Engineer: The site on this glycosyltransferase from Kitasatospora herbaricolor mixes exposed strand backbone, greasy patches and charged side chains. How does a 74-residue minibinder satisfy all three?

The target: MIRSLAVVVPARDEEELLGDCLDALRRAAAHPRVRALPVRVVVVADACVDGTAAVARRHGTDLLELSAGSVGAARAAGSRHAVRLALAARPGLTGRQVWLAHTDADSLVPPGWLAQQLAHAAAGWHAVVGTVRVADWSGHPDGTARAVRPRNPRHGHPAGQTVDP

The starting binder: MIFNYGGYGNGHIINAIVTKIEDDEPEILLSVKIPYETKEEARELFEEIKEEVKKASPGYDTSKMPLVFFEEWQ

Predicted starting complex, target first:
Amino acid sequence: MIRSLAVVVPARDEEELLGDCLDALRRAAAHPRVRALPVRVVVVADACVDGTAAVARRHGTDLLELSAGSVGAARAAGSRHAVRLALAARPGLTGRQVWLAHTDADSLVPPGWLAQQLAHAAAGWHAVVGTVRVADWSGHPDGTARAVRPRNPRHGHPAGQTVDP
Amino acid sequence: MIFNYGGYGNGHIINAIVTKIEDDEPEILLSVKIPYETKEEARELFEEIKEEVKKASPGYDTSKMPLVFFEEWQ
């Protein structure tokens, strides 16, 4: 039974996009099927030279600052940190009761994103591989793609496509 | 399996970050982003993803790992 959620968000110089990413995660954590569980968001500020870390602090997330050299290493460090924090916060919690979710600082998760993962965990699935819609690889000023939101992501968003076995 | 992210404009990506936690220690078994155009293509790519997870952790039961299409909503 999952009793704690952790979300790992690696970020390198994402001061312009991270705020919207974290707002979307806050909405996903507020979902009625999720809000009864602790949700910990860990931003991994990897070799940042801009205001990325300040954005994370302003949003009240946990923050890990490092120079990992790759997004994979940043995720690994963030995952270890997130599990460590979850276990420390709750005596008797084990790693089997922690769900690790991953997204990127330039991505906007739908409001049902964590609820859908919890539903799969409750049904006996051990991991979920998911998709993201990327808004525009060529149209953004920094050349970085964002998750596509058919509606404004700051106004909330119903869950995306559900299971299709 | 590395894709050039430019070119197609549909912007759909499988974001495959597979983690296992044993003895309270997380391990990332796979971390890849793979663009796709159709759900059929995504399902084919997902079979390759499962094979890569098995290589990284031969005892991992990939039959317990679904592909979920998370959609962005208004």
């Amino acid at each position: 039974m999952i009793r704690s959620l952790a979300v790992v968000v690696p970020a390198r110089d994402e001061e312009e996009l991270l705020g919207d990413c974290l707002d979307a995660l806050r909405r996903a954590a507020a979902h009625p099927r999720v809000r009864a569980l602790p949700v910990r968001v860990v931003v991994v500020a990897d070799a940042c030279v801009d205001g990325t870390a300040a954005v994370a602090r302003r949003h009240g997330t946990d923050l890990l600052e490092l120079s990992a050299g790759s997004v994979g290493a940043a995720r690994a460090a963030g995952s270890r940190h997130a599990v460590r924090l979850a276990l420390a916060a709750r005596p008797g919690l084990t790693g089997r009761q922690v769900w690790l979710a991953h997204t990127d600082a330039d991505s906007l998760v739908p409001p049902g994103w964590l609820a859908q993962q919890l539903a799969h965990a409750a049904a006996g699935w051990h991991a979920v591989v998911g998709t993201v819609r990327v808004a525009d690889w060529s149209g953004h000023p920094d050349g970085t793609a964002r998750a596509v939101r058919p509606r404004n992501p700051r106004h909330g968003h119903p869950a995306g496509q559900t299971v299709d076995p | 399996m590395i894709f050039n992210y430019g070119g197609y404009g549909n912007g759909h990506i499988i974001n495959a970050i597979v983690t296992k936690i044993e003895d309270d220690e997380p391990e990332i078994l796979l971390s890849v982003k793979i663009p796709y155009e159709t759900k059929e293509e995504a399902r084919e790519l997902f079979e390759e993803i499962k094979e890569e997870v098995k290589k990284a952790s031969p005892g991992y039961d990939t039959s317990k790992m679904p592909l979920v299409f998370f959609e962005e909503w208004q």

Analyst: It starts by hydrogen bonding two strands to the target's backbone and laying another against a helix. Every structure and binding effect here is computed, not measured. Changes always name binder residues, and each round is compared with the baseline, the best design so far.

Engineer: Does p.Asp24Ala+p.Leu67Asn reduce the binder's hold on the target?

Analyst: Yes, the predicted hold is reduced. Loop residue Asp24 touches target Leu87 and hydrogen bonds to the Gly95 backbone, while Leu67, on the third strand, rests on target Val129. Alanine lacks that bonding side chain and asparagine is polar, so either could hurt. The variant has no reliable placement to inspect.

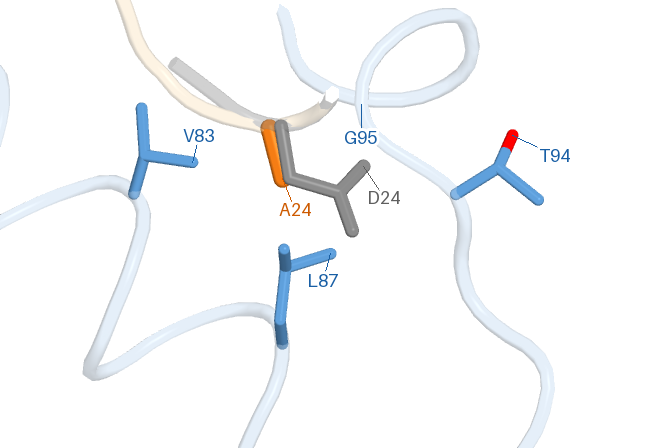
Binder change p.Asp24Ala near target Leu87 and Gly95, with the old side chain gray, the new one orange and target residues blue. Dashes in these pictures mark polar contacts in a single prediction; the text follows the consensus of the predictions, so the two can differ.

Engineer: Does binding get worse or better with p.Glu71Ala+p.Glu72Ala?

Analyst: Most likely neither. These loop glutamates only graze target Arg133 and Arg149, respectively. Ala71 makes no lasting contact, and Ala72 brushes target Leu108, Pro110 and Arg133. Neither charge seems to contribute much.

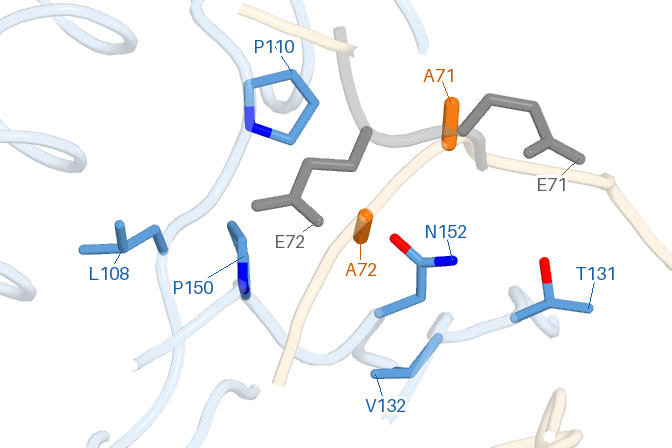
Changes p.Glu71Ala+p.Glu72Ala near target Leu108 and Pro110, with the old binder laid onto the new pose.

Engineer: Might p.Ile28Met+p.Ser31Ile bind more poorly?

Analyst: No, predicted binding is similar. On the second strand, Met28 keeps isoleucine's contacts with target Arg75 and Ala76 and adds His102. Ile31 trades serine's hydrogen bond to target Arg75 for packing against it and Gly72. The extra nonpolar contact brings no net gain.

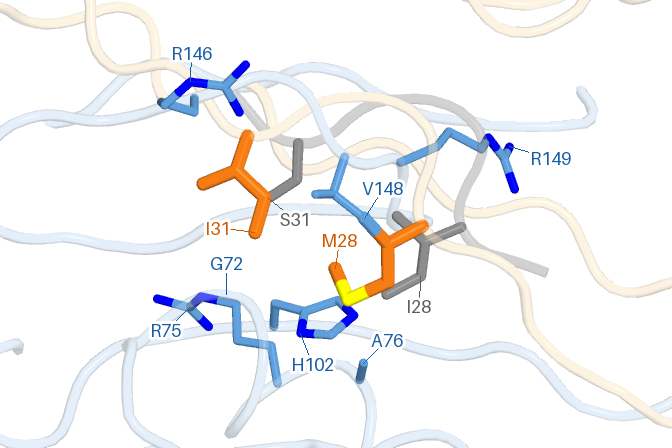
Changes p.Ile28Met+p.Ser31Ile beside target Gly72, Arg75, Ala76 and His102.

Engineer: Does p.Ile17Val+p.Ser31Asp give better affinity than the baseline?

Analyst: Yes, far better predicted affinity, and this becomes the baseline. Val17, on the first strand, still sits against target Arg75 and His102. Asp31 replaces serine's hydrogen bond with a salt bridge to that arginine, and binder His12 gains contact with target Arg133. Charge pairing is a plausible cause, though the smaller valine may share the credit.

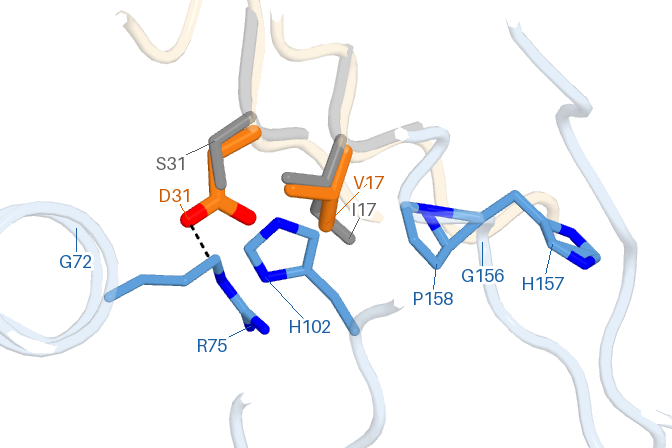
Changes p.Ile17Val+p.Ser31Asp beside target Arg75 and His102.

Engineer: Is p.Ile21Ala+p.Glu71Leu an upgrade?

Analyst: No, a large predicted downgrade. Ile21, on the first strand, lies against target Gly95 and Leu100, whereas alanine only skims Gly95 and Arg96. Leu71 gains contact with target Arg133, and the binder shifts. I suspect the lost hydrophobic bulk at position 21, although the changes come together.

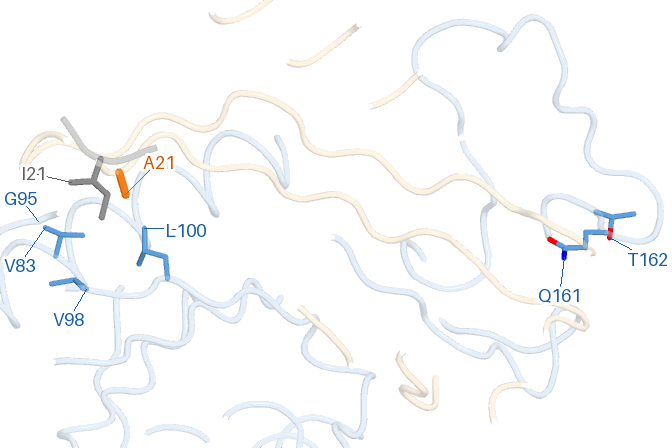
Change p.Ile21Ala near target Gly95, Val98 and Leu100.

Engineer: Should p.Tyr8Val+p.Gly9Val be considered a downgrade?

Analyst: No, essentially a lateral move in the predictions. In this early loop, Tyr8 just brushes target Trp137 and Gly9 has no regular partner. Neither valine engages the target, so little seems to be at stake.

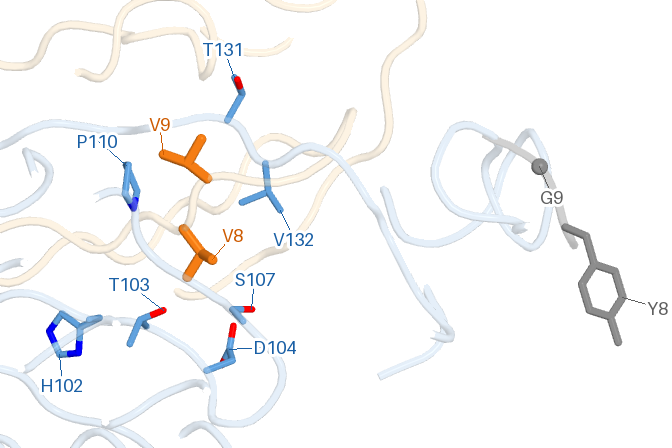
Changes p.Tyr8Val+p.Gly9Val with target Asp104, Ser107 and Pro110, the old binder laid onto the new pose.

Engineer: Does p.Ile21Asn+p.Lys33Tyr loosen the hold?

Analyst: Yes, the predicted hold is much weaker. Asparagine puts a polar amide where Ile21 meets target Leu100. On the second strand, Lys33 forms a salt bridge with target Asp104, despite lying near positive Arg75, and tyrosine has no charge to offer. Both losses could matter, but the variant's position is too uncertain to assign contacts.

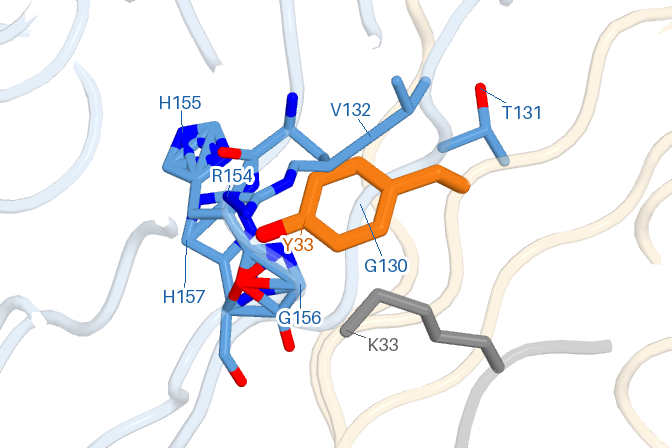
Change p.Lys33Tyr near target Gly130, Thr131 and Val132, with the variant laid onto the earlier design's pose.

Engineer: Is binding worse or better with p.Tyr8Val+p.Ile21Lys?

Analyst: Worse, most likely. Val8 again touches nothing steadily, and it was tolerated earlier, which points to position 21. Lysine still reaches target Leu100 and adds hydrogen bonds to the Gly95 and Val98 backbone, yet these apparently cannot replace isoleucine's branched, nonpolar fit. That reading also suits the alanine and asparagine results.

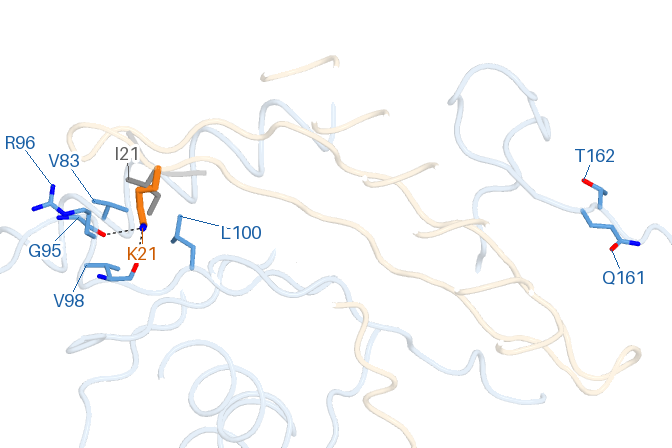
Change p.Ile21Lys beside target Gly95, Val98 and Leu100.

Engineer: Might p.His12Asn+p.Pro66Val be expected to bind more poorly?

Analyst: No, it should bind better, and it becomes the baseline. Asn12, on the first strand, only grazes target Val132 and Arg133, where histidine leaned on Arg133. On the third strand, Val66 keeps proline's contacts with target Trp125 and Val128 and its backbone bond to Val129. It adds packing on target His120 and a backbone bond to Ala127. Valine has the backbone NH that proline lacks, which may explain the gain, though neither change is seen alone.

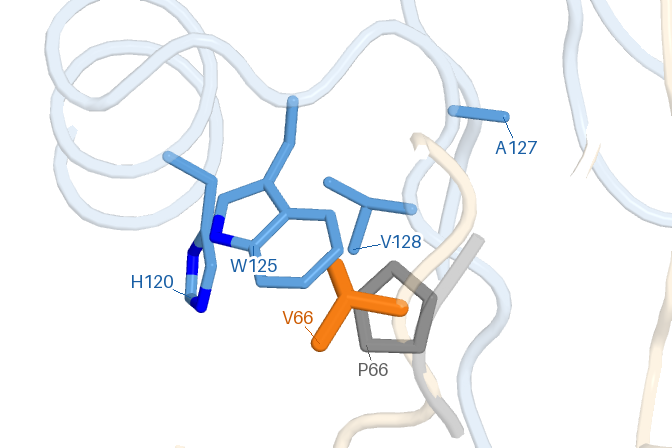
Change p.Pro66Val beside target His120, Trp125, Ala127 and Val128.

Engineer: Does p.Val18Arg+p.Leu30Phe improve affinity over the baseline?

Analyst: No, far poorer predicted affinity, with the binder docked differently. Val18, on the first strand, nestles against target Pro153 and Thr162, while arginine finds no stable partner. Position 30, on the second strand, stays off the target with either side chain. A long, charged residue may fit valine's place badly.

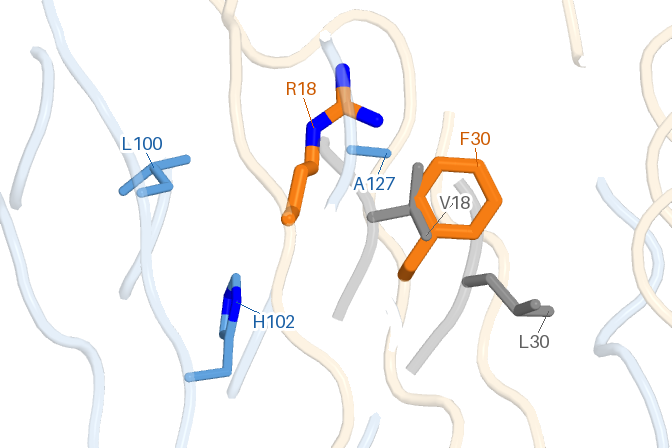
Changes p.Val18Arg+p.Leu30Phe with target Leu100, His102 and Ala127, the old binder laid onto the new pose.

Engineer: Is p.Asn15Tyr+p.Glu25Tyr an upgrade?

Analyst: No, a predicted downgrade. Tyr15 keeps the first strand's backbone bond to target Gly130 and adds hydrogen bonds to Arg75 and Asp104. Tyr25, on the second strand, lies on target Arg80, which glutamate only brushed. However, binder Ile13 loses its packing on target Val134, and binder Tyr36 its hydrogen bond to target Thr131. The bulky rings may gain local contacts at the expense of the wider fit.

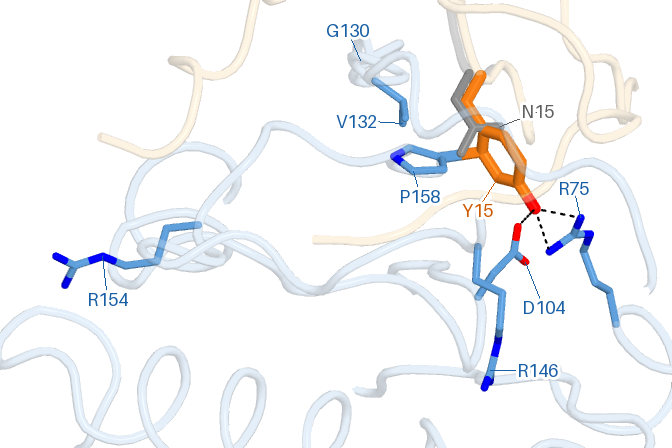
Change p.Asn15Tyr beside target Arg75, Asp104 and Gly130.

Engineer: Should p.Glu27Asn+p.Leu30Gln count as a downgrade?

Analyst: No, a predicted lateral move. Neither second-strand position holds a target contact before or after, which probably explains why neutral amides are tolerated.

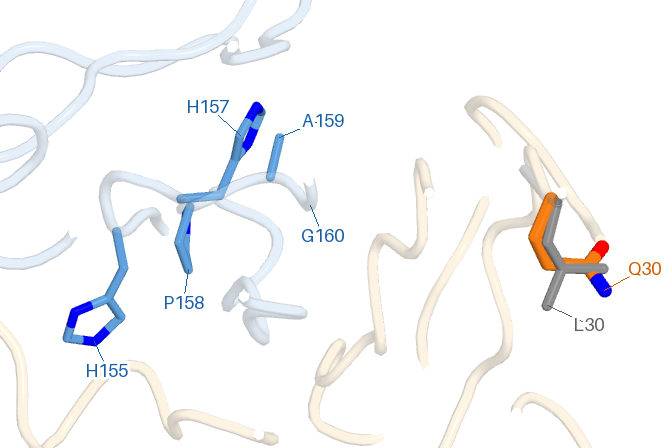
Change p.Leu30Gln near target His157, Pro158 and Ala159.

Engineer: Does p.Asn10Gln+p.Ile14Thr reduce the hold?

Analyst: Yes, the predicted hold drops sharply, and the binder sits differently. Loop residue Asn10 skims target Val134, and first-strand Ile14 skims target Val129, Gly130 and Thr131. Neither replacement keeps a steady contact. Such light touches do not explain so large a loss, though Ile14 might support the binder's own fold.

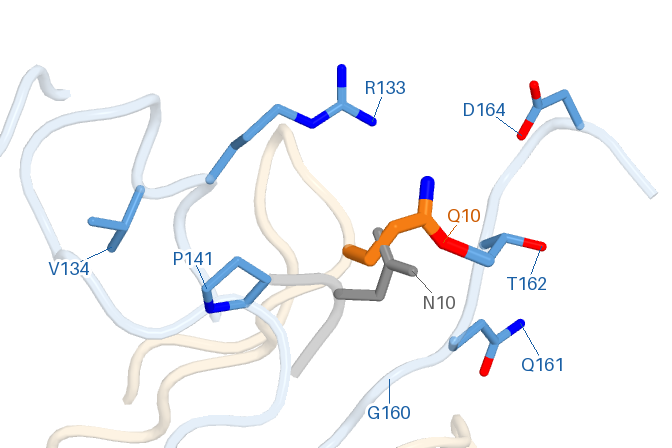
Change p.Asn10Gln near target Arg133 and Val134.

Engineer: Does binding get worse or better with p.Ile14Arg+p.Tyr36His?

Analyst: Much worse, most likely. Arg14 reaches target Val132 but brings its positive charge near Arg149. In a loop, Tyr36 packs against and hydrogen bonds to target Thr131, which histidine merely grazes. Binder Gly11 and Ile13 also lose their backbone bonds to target Val134 and Val132. Either change could be responsible, though both polar replacements for Ile14 accompany large losses.

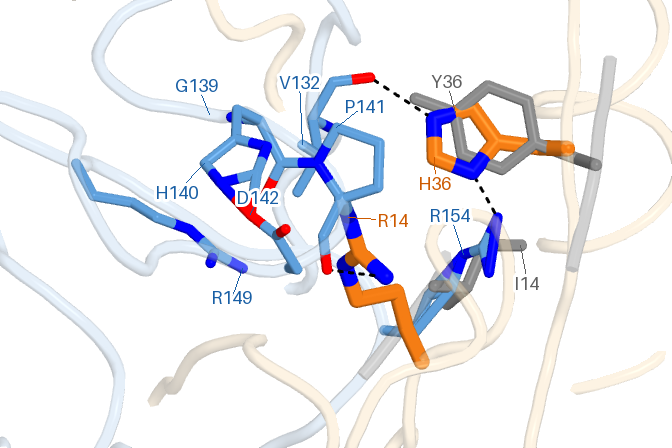
Changes p.Ile14Arg+p.Tyr36His near target Val132 and Arg149, with the old binder laid onto the new pose.

Engineer: Might p.Asp31His+p.Phe70Tyr bind more poorly?

Analyst: Yes, far poorer binding is expected, in a different pose. His31 touches and hydrogen bonds to target Arg75, but the salt bridge is gone. In the loop, Phe70 lies on target Thr131, Val132 and Arg133, whereas Tyr70 keeps Thr131 and reaches toward Trp113, Gln116 and Gln117. The loss fits a preference for negative charge at position 31, although the tyrosine may contribute.

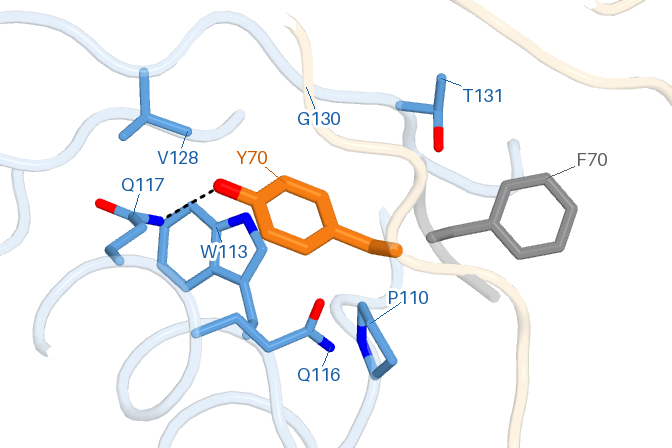
Change p.Phe70Tyr beside target Trp113, Gln117 and Thr131, with the old binder laid onto the new pose.

Engineer: Does p.Val53Ile+p.Phe69Tyr give better affinity than the baseline?

Analyst: No, about equal predicted affinity. Position 53, in the helix, stays off the target. Either ring at loop position 69 rests on target Thr131, so the added hydroxyl seems unimportant.

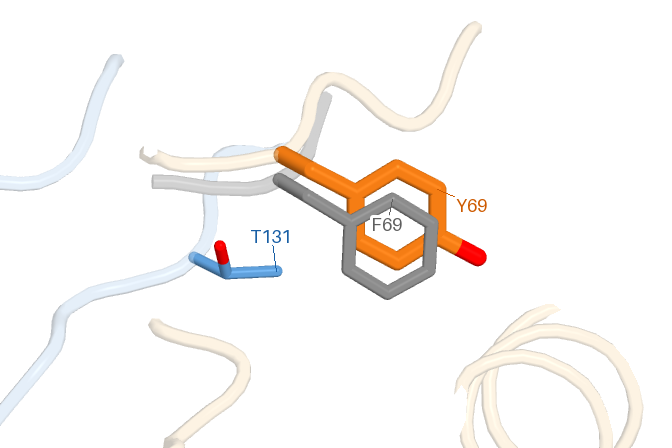
Change p.Phe69Tyr beside target Thr131.

Engineer: Is p.Val18Pro+p.Ile49Pro an upgrade?

Analyst: No, a large predicted downgrade, with a different docking. Pro18 loses valine's contacts with target Pro153 and Thr162, as arginine did. Helix position 49 has no target partner either way. Proline can disrupt both strands and helices, so the fold may suffer too.

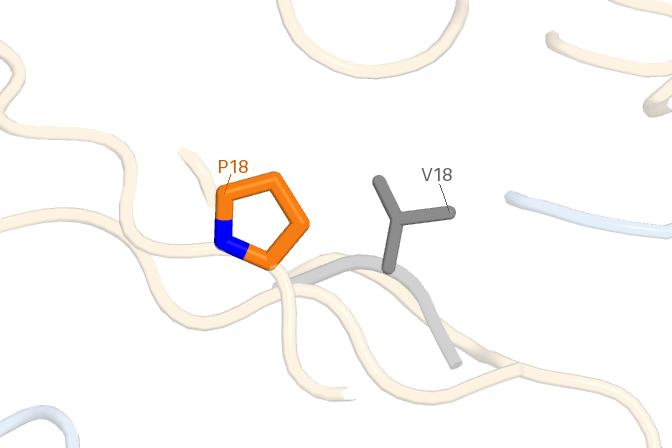
Change p.Val18Pro, with the old binder laid onto the new pose and no target residue close enough to draw.

Engineer: Should p.Tyr5Arg+p.Val32Met be considered a downgrade?

Analyst: No, another predicted lateral move. Arg5 gives up only the loop tyrosine's faint touch on target Ala135, and second-strand position 32 has no target contact either way. Binder Phe70 moves toward target Trp113 and binder Tyr36 loses its hydrogen bond, without evident cost.

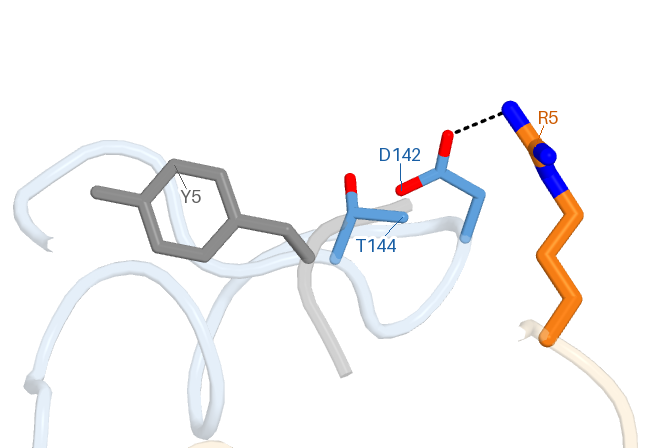
Change p.Tyr5Arg near target Asp142 and Thr144, with the old binder laid onto the new pose.

Engineer: Which design is best overall?

Analyst: The one carrying p.His12Asn+p.Ile17Val+p.Ser31Asp+p.Pro66Val. It is predicted to bind far better than the start, with a confidently modelled interface.

Its sequence: MIFNYGGYGNGNIINAVVTKIEDDEPEILLDVKIPYETKEEARELFEEIKEEVKKASPGYDTSKMVLVFFEEWQ

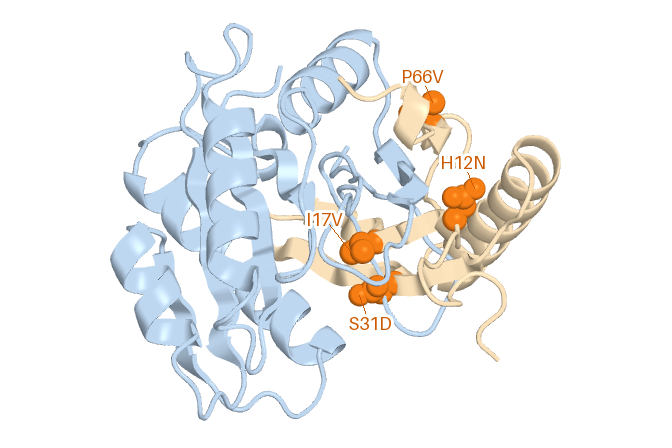
The whole final complex, with the target pale blue, the binder pale orange and side chains that differ from the start as orange spheres.

Engineer: So what does this target want from a binder?

Analyst: The predictions favor backbone pairing along target residues 126 to 134, supplied by binder Gly11, Ile13, Asn15, Lys64, Val66, Val68 and Phe70, with valine rather than proline at position 66. They favor branched, nonpolar binder side chains: Ile21 against target Leu100, Val18 against Pro153, Leu67 against Val129, and Ile14 within the first strand. They also favor opposite charges, binder Asp31 for target Arg75 and binder Lys33 for target Asp104, along with the hydrogen bond from binder Asp24 and aromatic rings near target Thr131.

Binder positions 5, 8, 9, 27, 32, 53 and 72 look tolerant of the changes tried. The predictions argue against shrinking position 21, putting polar or charged groups at 14, 18 or 21, adding prolines to strands or the helix, and adding bulk merely to gain contacts. Since the changes come in pairs, each single-residue preference remains an inference.